The target was a ricin B lectin domain-containing protein from Yersinia, or possibly one domain of it.

Target sequence: MYKEFNKFSTTKLIAFISIAVLTNQTFAANNIYDSIYNVSHGALIYSHNNGANQYLWADYAHNLAGKWEPNANWKIIYNQDGTVSFANKKSGLCIEHYGTGYQIVENKCTKNHAKQRFNFELVDTGATLIKFSHNEECIYMHSGNFYYSIYSDVCDKKRKIFTGLSSPL

Starting nanobody (VHH), numbered sequentially along the chain: EVQLVESGGGLVQPGGSLRLSCTASGMINGIAAAGWYRQAPGNQRELAATIILPGITNYADSVKGRFTISRDKNTVYLQMNSLKPEDTAVYYCHLLVPRRYGEEVDYWGQGTQVTVSS

The two are predicted to dock like this:
Amino acid sequence: MYKEFNKFSTTKLIAFISIAVLTNQTFAANNIYDSIYNVSHGALIYSHNNGANQYLWADYAHNLAGKWEPNANWKIIYNQDGTVSFANKKSGLCIEHYGTGYQIVENKCTKNHAKQRFNFELVDTGATLIKFSHNEECIYMHSGNFYYSIYSDVCDKKRKIFTGLSSPL
Amino acid sequence: EVQLVESGGGLVQPGGSLRLSCTASGMINGIAAAGWYRQAPGNQRELAATIILPGITNYADSVKGRFTISRDKNTVYLQMNSLKPEDTAVYYCHLLVPRRYGEEVDYWGQGTQVTVSS
């Protein structure tokens, strides 16, 4: 199963990615959404819901509790080429690459949009990388005073770039 | 580049109300946070209110319960009620805007005068 990670059919990709996600989905049968978090500090990727071509952000679950919870919930879209895309529960928009070093945006989900596609890489520590499929870049989170901005850049596994999927917030 | 246009200042009697607005234009894909700062003559600029999202706000103790900050995308408002002479100041809109590699840039408005006087 792990040998064929990059060549997964939609079913195999679901099974591999869903070892963690299916365990959660088995206990929460109607859960079709996930949160996306940084494993080092737990901040969740979320949308401000300000329309297309707007930045995505990250913050802690306790700051997003209440009316901002759907903004941190993502539907996994399984693409025919074995990649995934992430659609926001609140905005309906997909995570999209903007430019190397620039903050990541959300935009209208488009079936054949290369910049909305991701692969997962399992690393020796048991964590994952969520990588843009078209250029293999990783998601970085930069802490501000009370929030995180997220940007894409060349992966450096010595930095805090590992992500996970968890139950919806 | 981001451009800020502030409005809503003026002269008002004690106990009165004003609503400040600040509109950001230019190539903005979003702002991290916004706020209103104020500066009375001879003093340093000080925070009045900040907002990340509706319901995630912070206020200086001197304005709590009287001022309300709100935001609609890249437009920021400050509703000022029960105004006192000590609220007399130039009010500056502030935006915190992300740049490359997670860097952040402060943008400041030119300021709008609020004068509370009999």
């Amino acid at each position: 199963m792990y040998k064929e990670f990059n060549k997964f059919s939609t079913t195999k990709l679901i099974a591999f990615i869903s070892i963690a996600v299916l365990t959660n989905q088995t206990f929460a049968a109607n859960n079709i959404y996930d949160s996306i978090y940084n494993v080092s500090h737990g901040a969740l990727i979320y949308s401000h819901n300000n329309g297309a071509n707007q930045y995505l952000w990250a913050d802690y679950a306790h700051n997003l509790a209440g009316k901002w919870e759907p903004n941190a919930n993502w539907k996994i879209i399984y693409n025919q080429d074995g990649t995934v895309s992430f659609a926001n529960k609140k905005s309906g928009l997909c995570i999209e690459h903007y430019g190397t070093g620039y903050q990541i945006v959300e935009n209208k989900c488009t079936k054949n949009h290369a910049k909305q596609r991701f692969n997962f890489e399992l690393v020796d520590t048991g964590a994952t990388l969520i990588k843009f499929s078209h250029n293999e870049e990783c998601i970085y989170m930069h802490s501000g005073n009370f929030y995180y901005s997220i940007y894409s850049d060349v992966c450096d596994k010595k930095r805090k770039i590992f992500t996970g999927l968890s139950s919806p917030l | 580049e981001v451009q800020l246009v502030e409005s809503g200042g003026g002269l008002v009697q004690p106990g009165g109300s004003l609503r400040l607005s600040c509109t950001a234009s230019g190539m903005i894909n979003g702002i991290a946070a916004a706020g209103w700062y104020r500066q009375a003559p001879g003093n340093q600029r000080e925070l009045a209110a900040t907002i990340i999202l509706p319901g995630i706000t912070n206020y200086a103790d001197s304005v709590k319960g009287r001022f309300t900050i709100s935001r609609d995308k890249n437009t920021v408002y400050l509703q000022m009620n029960s105004l006192k002479p000590e609220d007399t100041a130039v009010y500056y809109c502030h935006l915190l805007v992300p740049r490359r590699y997670g860097e952040e840039v402060d943008y400041w408005g030119q300021g709008t005068q609020v004068t509370v006087s009999s």

All structures and changes in binding described here were computed, and none was measured in the lab.

The first design combined G55A in CDR2 with P98E and Y101L in CDR3. Binder G55 had only grazed target K67, while P98 rested on target Y55, W57 and Q103. Binder Y101 lay against target G101, Y151 and D153, with a backbone hydrogen bond to G101. Following these swaps, the binder was predicted to bind far less tightly. No reliable pose emerged, and no single swap could be blamed, although putting a charge among aromatic rings at 98 may have been costly. The starting sequence remained the template, the best design so far and the base for further swaps.

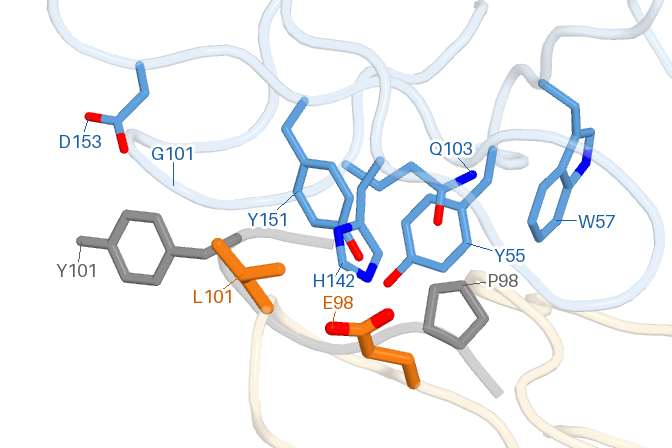
Y101L and P98E near target Y55, W57, G101 and Y151, with old side chains in gray, new ones in orange and target residues in blue. Dashes in these pictures mark polar contacts in a single prediction; the discussion ignores those that don't recur across predictions.

P98A changed only the binder proline that sat on target Y55, W57 and Q103. The swap appeared highly detrimental to predicted binding and was dropped. The complex could not be modelled with confidence. Alanine offers less nonpolar surface than proline and frees the backbone, so both packing and the shape of CDR3 may have suffered.

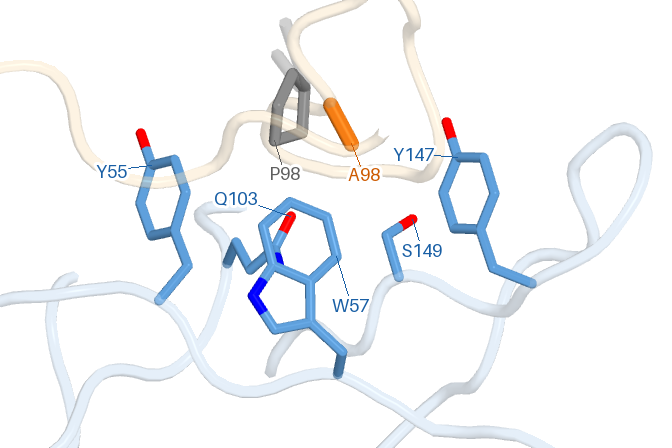
P98A laid onto the template's pose, near target Y55, W57 and Q103.

In CDR1, A32E replaced a small binder side chain tucked against target W57 and Y147. The takeaway was that predicted binding deteriorated sharply, and the template kept its alanine. There was no trustworthy pose to inspect, but a long, charged side chain was probably a poor fit where a methyl group had met two aromatic rings.

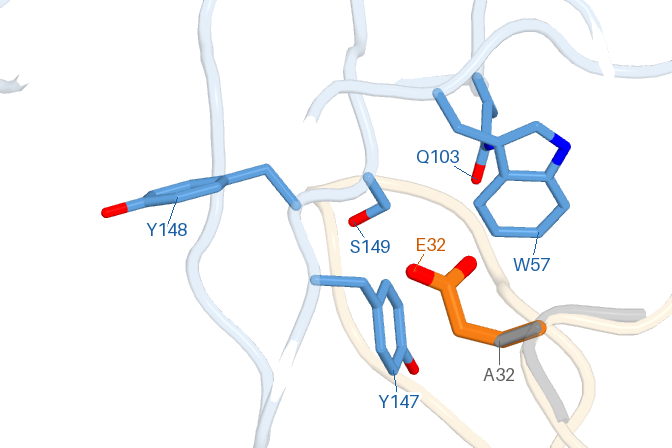
A32E laid onto the template's pose, near target W57, Q103 and Y147.

P98Y put an aromatic ring in place of the binder proline touching target Y55, W57 and Q103. This variant was predicted to leave the binder less able to bind, and it was set aside. Its placement on the target was uncertain. With both alanine and tyrosine faring worse than proline, the site seemed to suit a compact side chain with some nonpolar bulk.

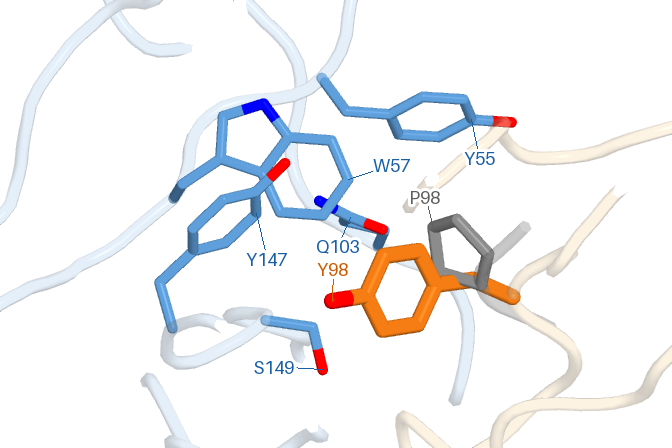
P98Y near target Y55, W57, Q103 and Y147.

L53H altered a CDR2 leucine that contacted target Y46, H48 and W68. Following this swap, the binder was expected to bind more tightly. Binder H53 formed a hydrogen bond with target Y46 and stayed against H48, though it no longer reached W68, and binder P98 picked up target Y147. Histidine offers both a flat ring and polar nitrogens, which probably suited a patch of rings bearing polar groups. This design became the template.

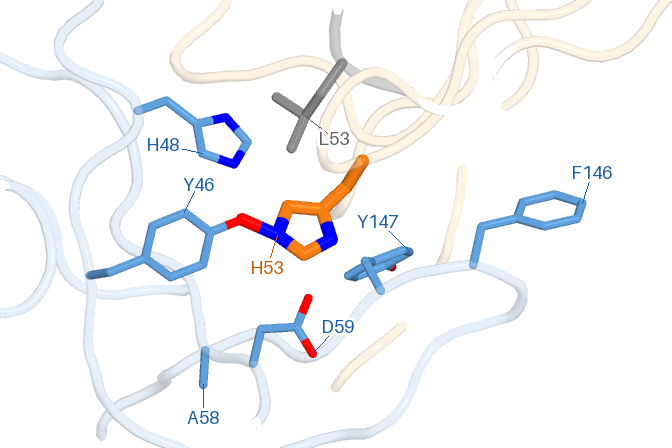
L53H near target Y46, H48 and Y147, with the old binder laid onto the new pose.

The next design carried I28L, L96A and G102Y. In the template, the backbone of binder I28 was hydrogen-bonded to target Q54, L96 leaned on target F146, and G102 just brushed target H142. Together the swaps appeared detrimental to binding in the prediction, and none was kept. Binder Y102 settled against target H142 and Y151, but L28 lost the hydrogen bond, A96 made no consistent contact, and P98 lost target Y147. These losses may have outweighed the new aromatic packing, though the three effects could not be separated.

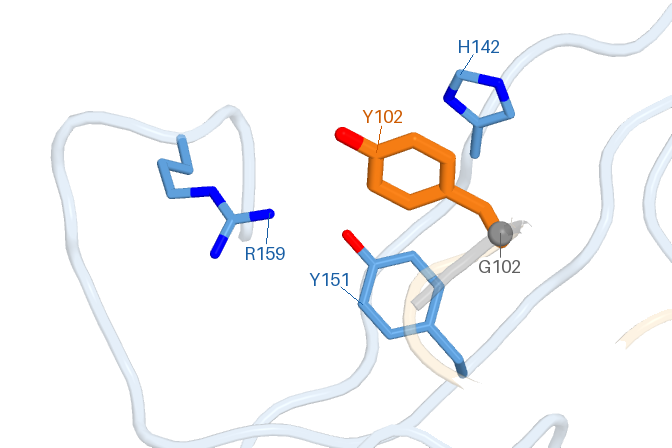
G102Y near target H142, Y151 and R159.

P98V replaced the binder proline, which in this template touched target Y55, W57 and Y147 and made a backbone hydrogen bond to Y55. Here the takeaway was that computed binding deteriorated, so the template was unchanged. Binder V98 held on to target W57 and Y147 but lost both interactions with Y55, and binder N29 lost its own backbone-to-backbone bond with that residue. Valine apparently supplied suitable nonpolar bulk without preserving the backbone arrangement around target Y55.

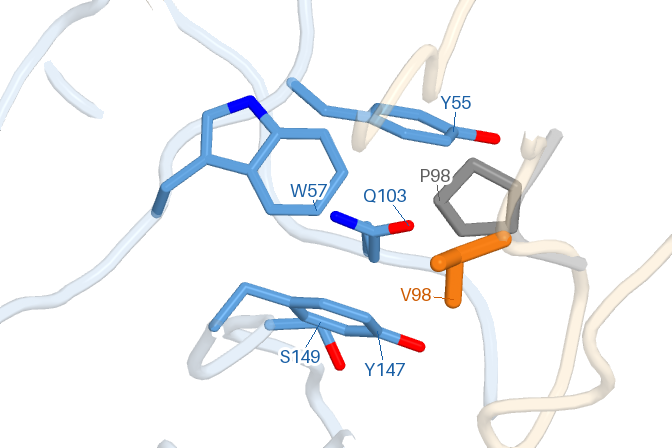
P98V near target Y55, W57 and Y147.

Another design joined H53L and P54L in CDR2 with P98V. Binder H53 had bonded to target Y46 and touched H48, P54 had rested on target W68, and P98 had engaged target Y55, W57 and Y147. The combination was predicted to leave the binder better able to bind, and all three swaps entered the template.

Binder L54 reached target Y46, D59, N63, L64 and W68, with a backbone hydrogen bond to W68. The restored L53 now lay against target H48, W57 and Y147, and V98 against W57 and Y147. In CDR1, binder A32 gained target F146, while N29 gained Q54 and exchanged its backbone-to-backbone bond with Y55 for a side-chain bond to that backbone. Since P98V alone had been unfavorable, the gain probably came from the CDR2 pair, with L54 filling space that proline could not reach.

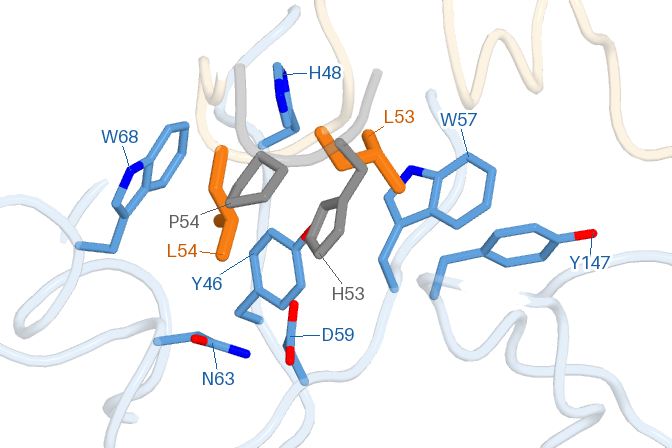
P54L and H53L among target Y46, H48, W57, N63, W68 and Y147.

G55D added a side chain where the binder's glycine had made only glancing contact with target W68. Following the swap, the binder was predicted to bind more tightly. Binder D55 lay against target W68, and its neighbor L54 gained a backbone hydrogen bond to target H48 while losing contact with D59. The aspartate may have helped by covering more of the tryptophan and settling the loop. Target K67 was nearby, but no salt bridge was seen. D55 was carried into the template.

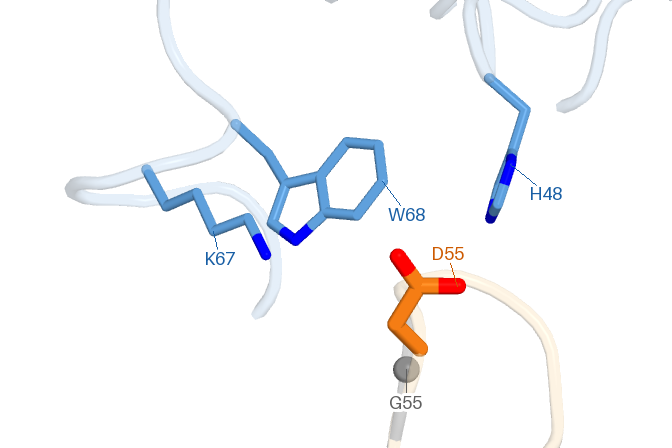
G55D near target H48, K67 and W68.

L54A shortened the binder leucine that contacted target Y46, N63, L64 and W68 and whose backbone bonded to H48 and W68. This appeared strongly detrimental to modelled binding, and the leucine stayed. Binder A54 touched only target H48 and W68, and both hydrogen bonds disappeared. Farther away, binder A32 lost target F146 and binder Y101 lost target Y151. The leucine therefore seemed to act as an anchor that also helped seat the other loops.

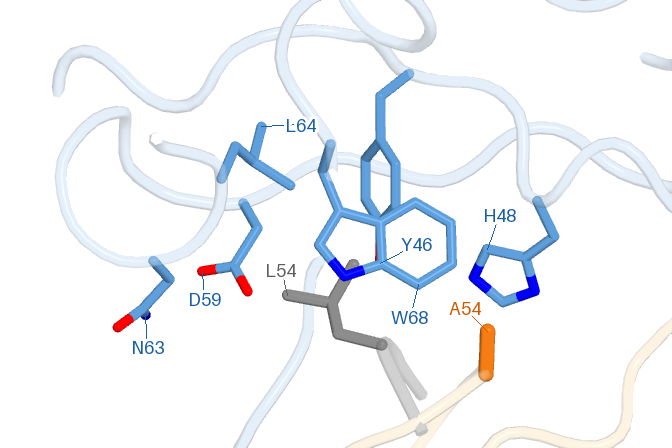
L54A near target Y46, H48, N63, L64 and W68.

L54N was then combined with G102S and E104L. Binder L54 had filled the site lined by target Y46, N63, L64 and W68, G102 had skimmed target H142 and S149, and E104 had both touched and hydrogen-bonded to target Y147. The takeaway from the prediction was that binding deteriorated greatly, and the design was dropped. No dependable pose was found. Making the anchor polar and removing the group that bonded to Y147 were both plausible causes, but neither was isolated.

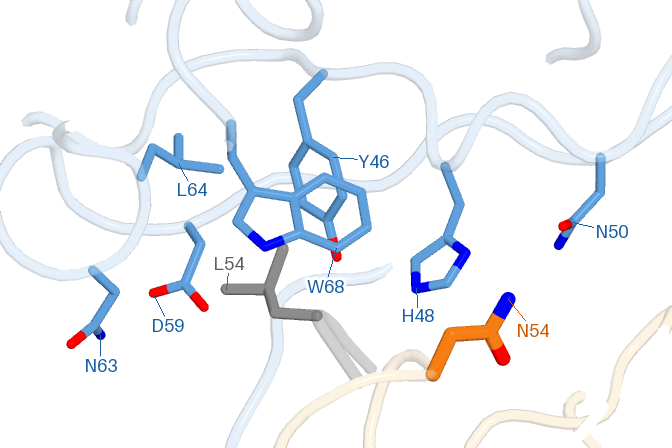
L54N laid onto the template's pose, near target Y46, N63, L64 and W68.

G30N, L54A and V98P were made together. Binder G30 had scarcely contacted target Y55 and W57, L54 had occupied its site between target Y46 and W68, and V98 had rested on target W57 and Y147. This variant was predicted to be far less able to bind, and the template stood. Binder N30 met target Y55 and W57 and bonded to Q103, P98 added target S149, and D55 bonded to target W68. However, A54 again touched only target H48 and W68, binder A32 and A33 lost target F146, and N29 lost its bond to target N53. Given the result for L54A alone, the additions probably could not make up for the missing leucine.

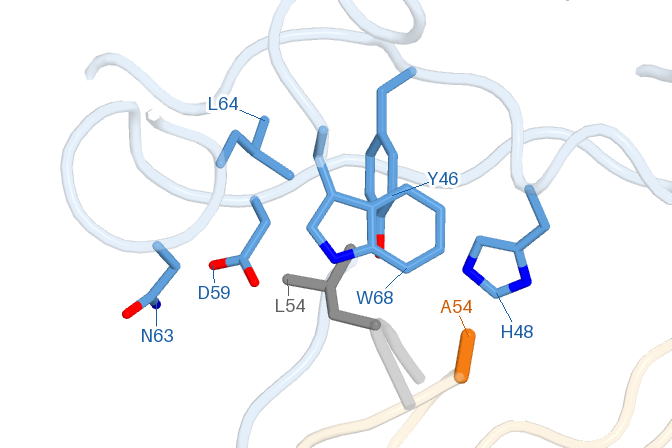
L54A near target Y46, H48, D59 and W68.

Y101M replaced the CDR3 tyrosine that lay against target G101, Y151 and D153 and shared a backbone hydrogen bond with G101. Following this swap, the binder was expected to bind about as tightly as the template, which was retained. Binder M101 kept the hydrogen bond and the packing on target G101 and Y151, losing only D153. The aromatic ring and hydroxyl thus seemed dispensable when another long side chain covered the same surface.

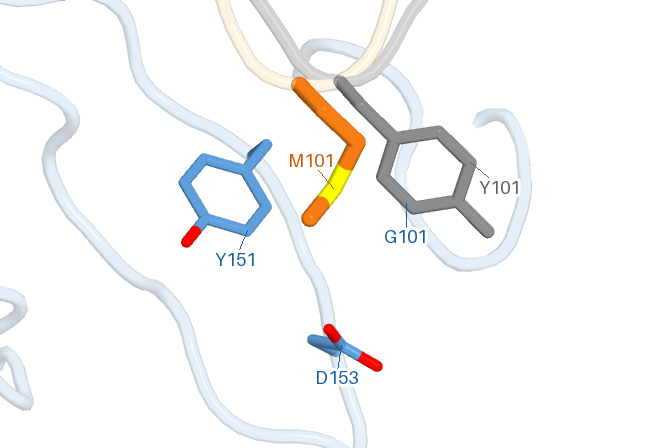
Y101M near target G101, Y151 and D153, with the old binder laid onto the new pose.

A32D introduced an acid at the binder alanine, by now in contact with target W57, F146 and Y147. It appeared detrimental to predicted binding and was not adopted. Binder D32 still touched target W57 and Y147 and gained a hydrogen bond to Y147, and N29 regained its backbone bond with target Y55. Yet both position 32 and binder L96 lost target F146. The new bonds probably did not repay that loss and the cost of partly burying a charge.

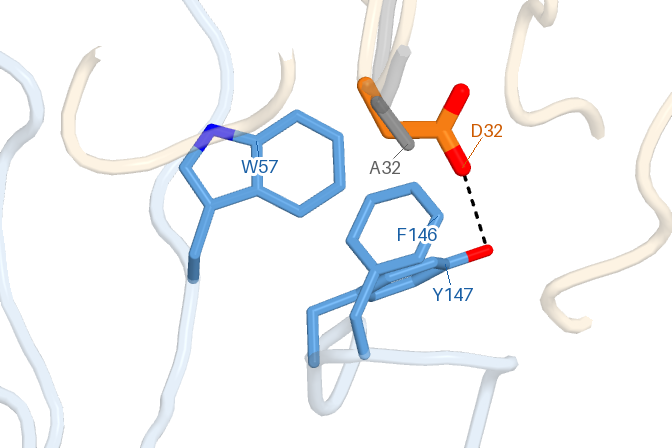
A32D near target W57, F146 and Y147.

A further design combined G30D, D55E and Y101A. Binder G30 had sat at the edge of target Y55 and W57, D55 against target W68, and Y101 against target G101, Y151 and D153. The takeaway was a steep deterioration in predicted binding, and none of the swaps was kept. Binder D30 made hydrogen bonds to target H48, N50 and W57, and E55 made one to target W68. Binder A101 touched target H142 and Y151 but lost D153 and G101, including the backbone bond, while L54 lost target N63 and its bond to H48. Weakened packing in two loops may have outweighed the added polar contacts, but the individual contributions remained unknown.

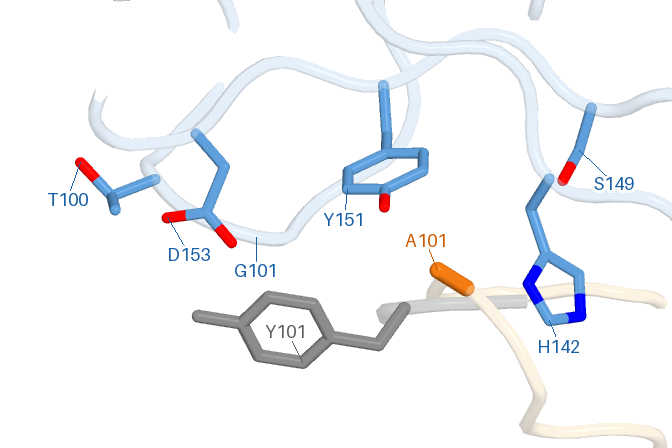
Y101A near target G101, H142, Y151 and D153.

A32E was made again, now on the template carrying L54, D55 and V98, where the binder's alanine touched target W57, F146 and Y147. The variant was predicted to be less able to bind, so alanine remained. Binder E32 kept all three contacts and added a hydrogen bond to target Y147, but binder L96 lost F146, as it had with aspartate. Either acid seemed to disturb this aromatic cluster, through its size, its charge or both.

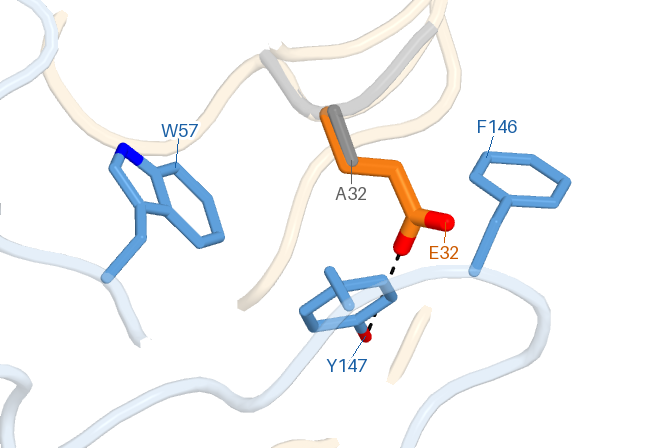
A32E near target W57, F146 and Y147.

I52P changed a CDR2 isoleucine that leaned on target F146. Following the swap, the binder was predicted to bind less tightly, and the template was left as it was. Binder P52 still touched target F146, but its neighbors shifted. Binder L53 lost target Y147 and took over the backbone bond to target H48 from L54, which regained D59. Proline's restricted backbone probably moved CDR2 into a less favorable position.

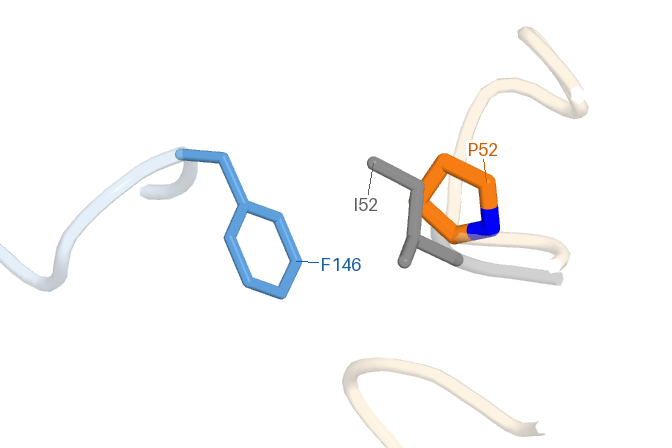
I52P beside target F146.

The best design overall was the one produced by G55D, which differed from the start by P54L, G55D and P98V. It was predicted to bind far better than the starting nanobody, with a confidently modelled interface.

Final sequence: EVQLVESGGGLVQPGGSLRLSCTASGMINGIAAAGWYRQAPGNQRELAATIILLDITNYADSVKGRFTISRDKNTVYLQMNSLKPEDTAVYYCHLLVVRRYGEEVDYWGQGTQVTVSS

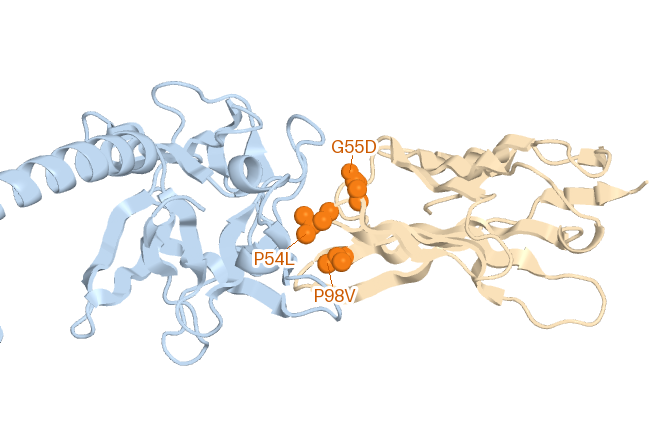
The final complex, with the target in pale blue, the binder in pale orange and the side chains that differ from the start as orange spheres.

The predictions favored a binder that covered this target's aromatic residues with well-fitted, mostly nonpolar side chains. The clearest preference was for leucine at binder 54, against target Y46, N63, L64 and W68, with aspartate rather than glycine beside it at 55. Target W57, F146 and Y147 were best served by alanine at binder 32, isoleucine at 52 and a compact proline or valine at 98, with leucines at 53 and 96 adding to the packing. The choices at 53 and 98 depended on context: histidine at 53 and proline at 98 were favored alongside P54, whereas leucine and valine worked alongside L54.

At binder 101, tyrosine and methionine served about equally against target G101 and Y151. Binder N29, R100 and E104 supplied hydrogen bonds to target N53, T100 and Y147 respectively, though none was tested alone. The predictions argued against acids at binder 32, proline at 52, alanine at 54, and alanine or tyrosine at 98. Extra hydrogen bonds did not rescue designs that gave up close packing on the target's aromatic surface.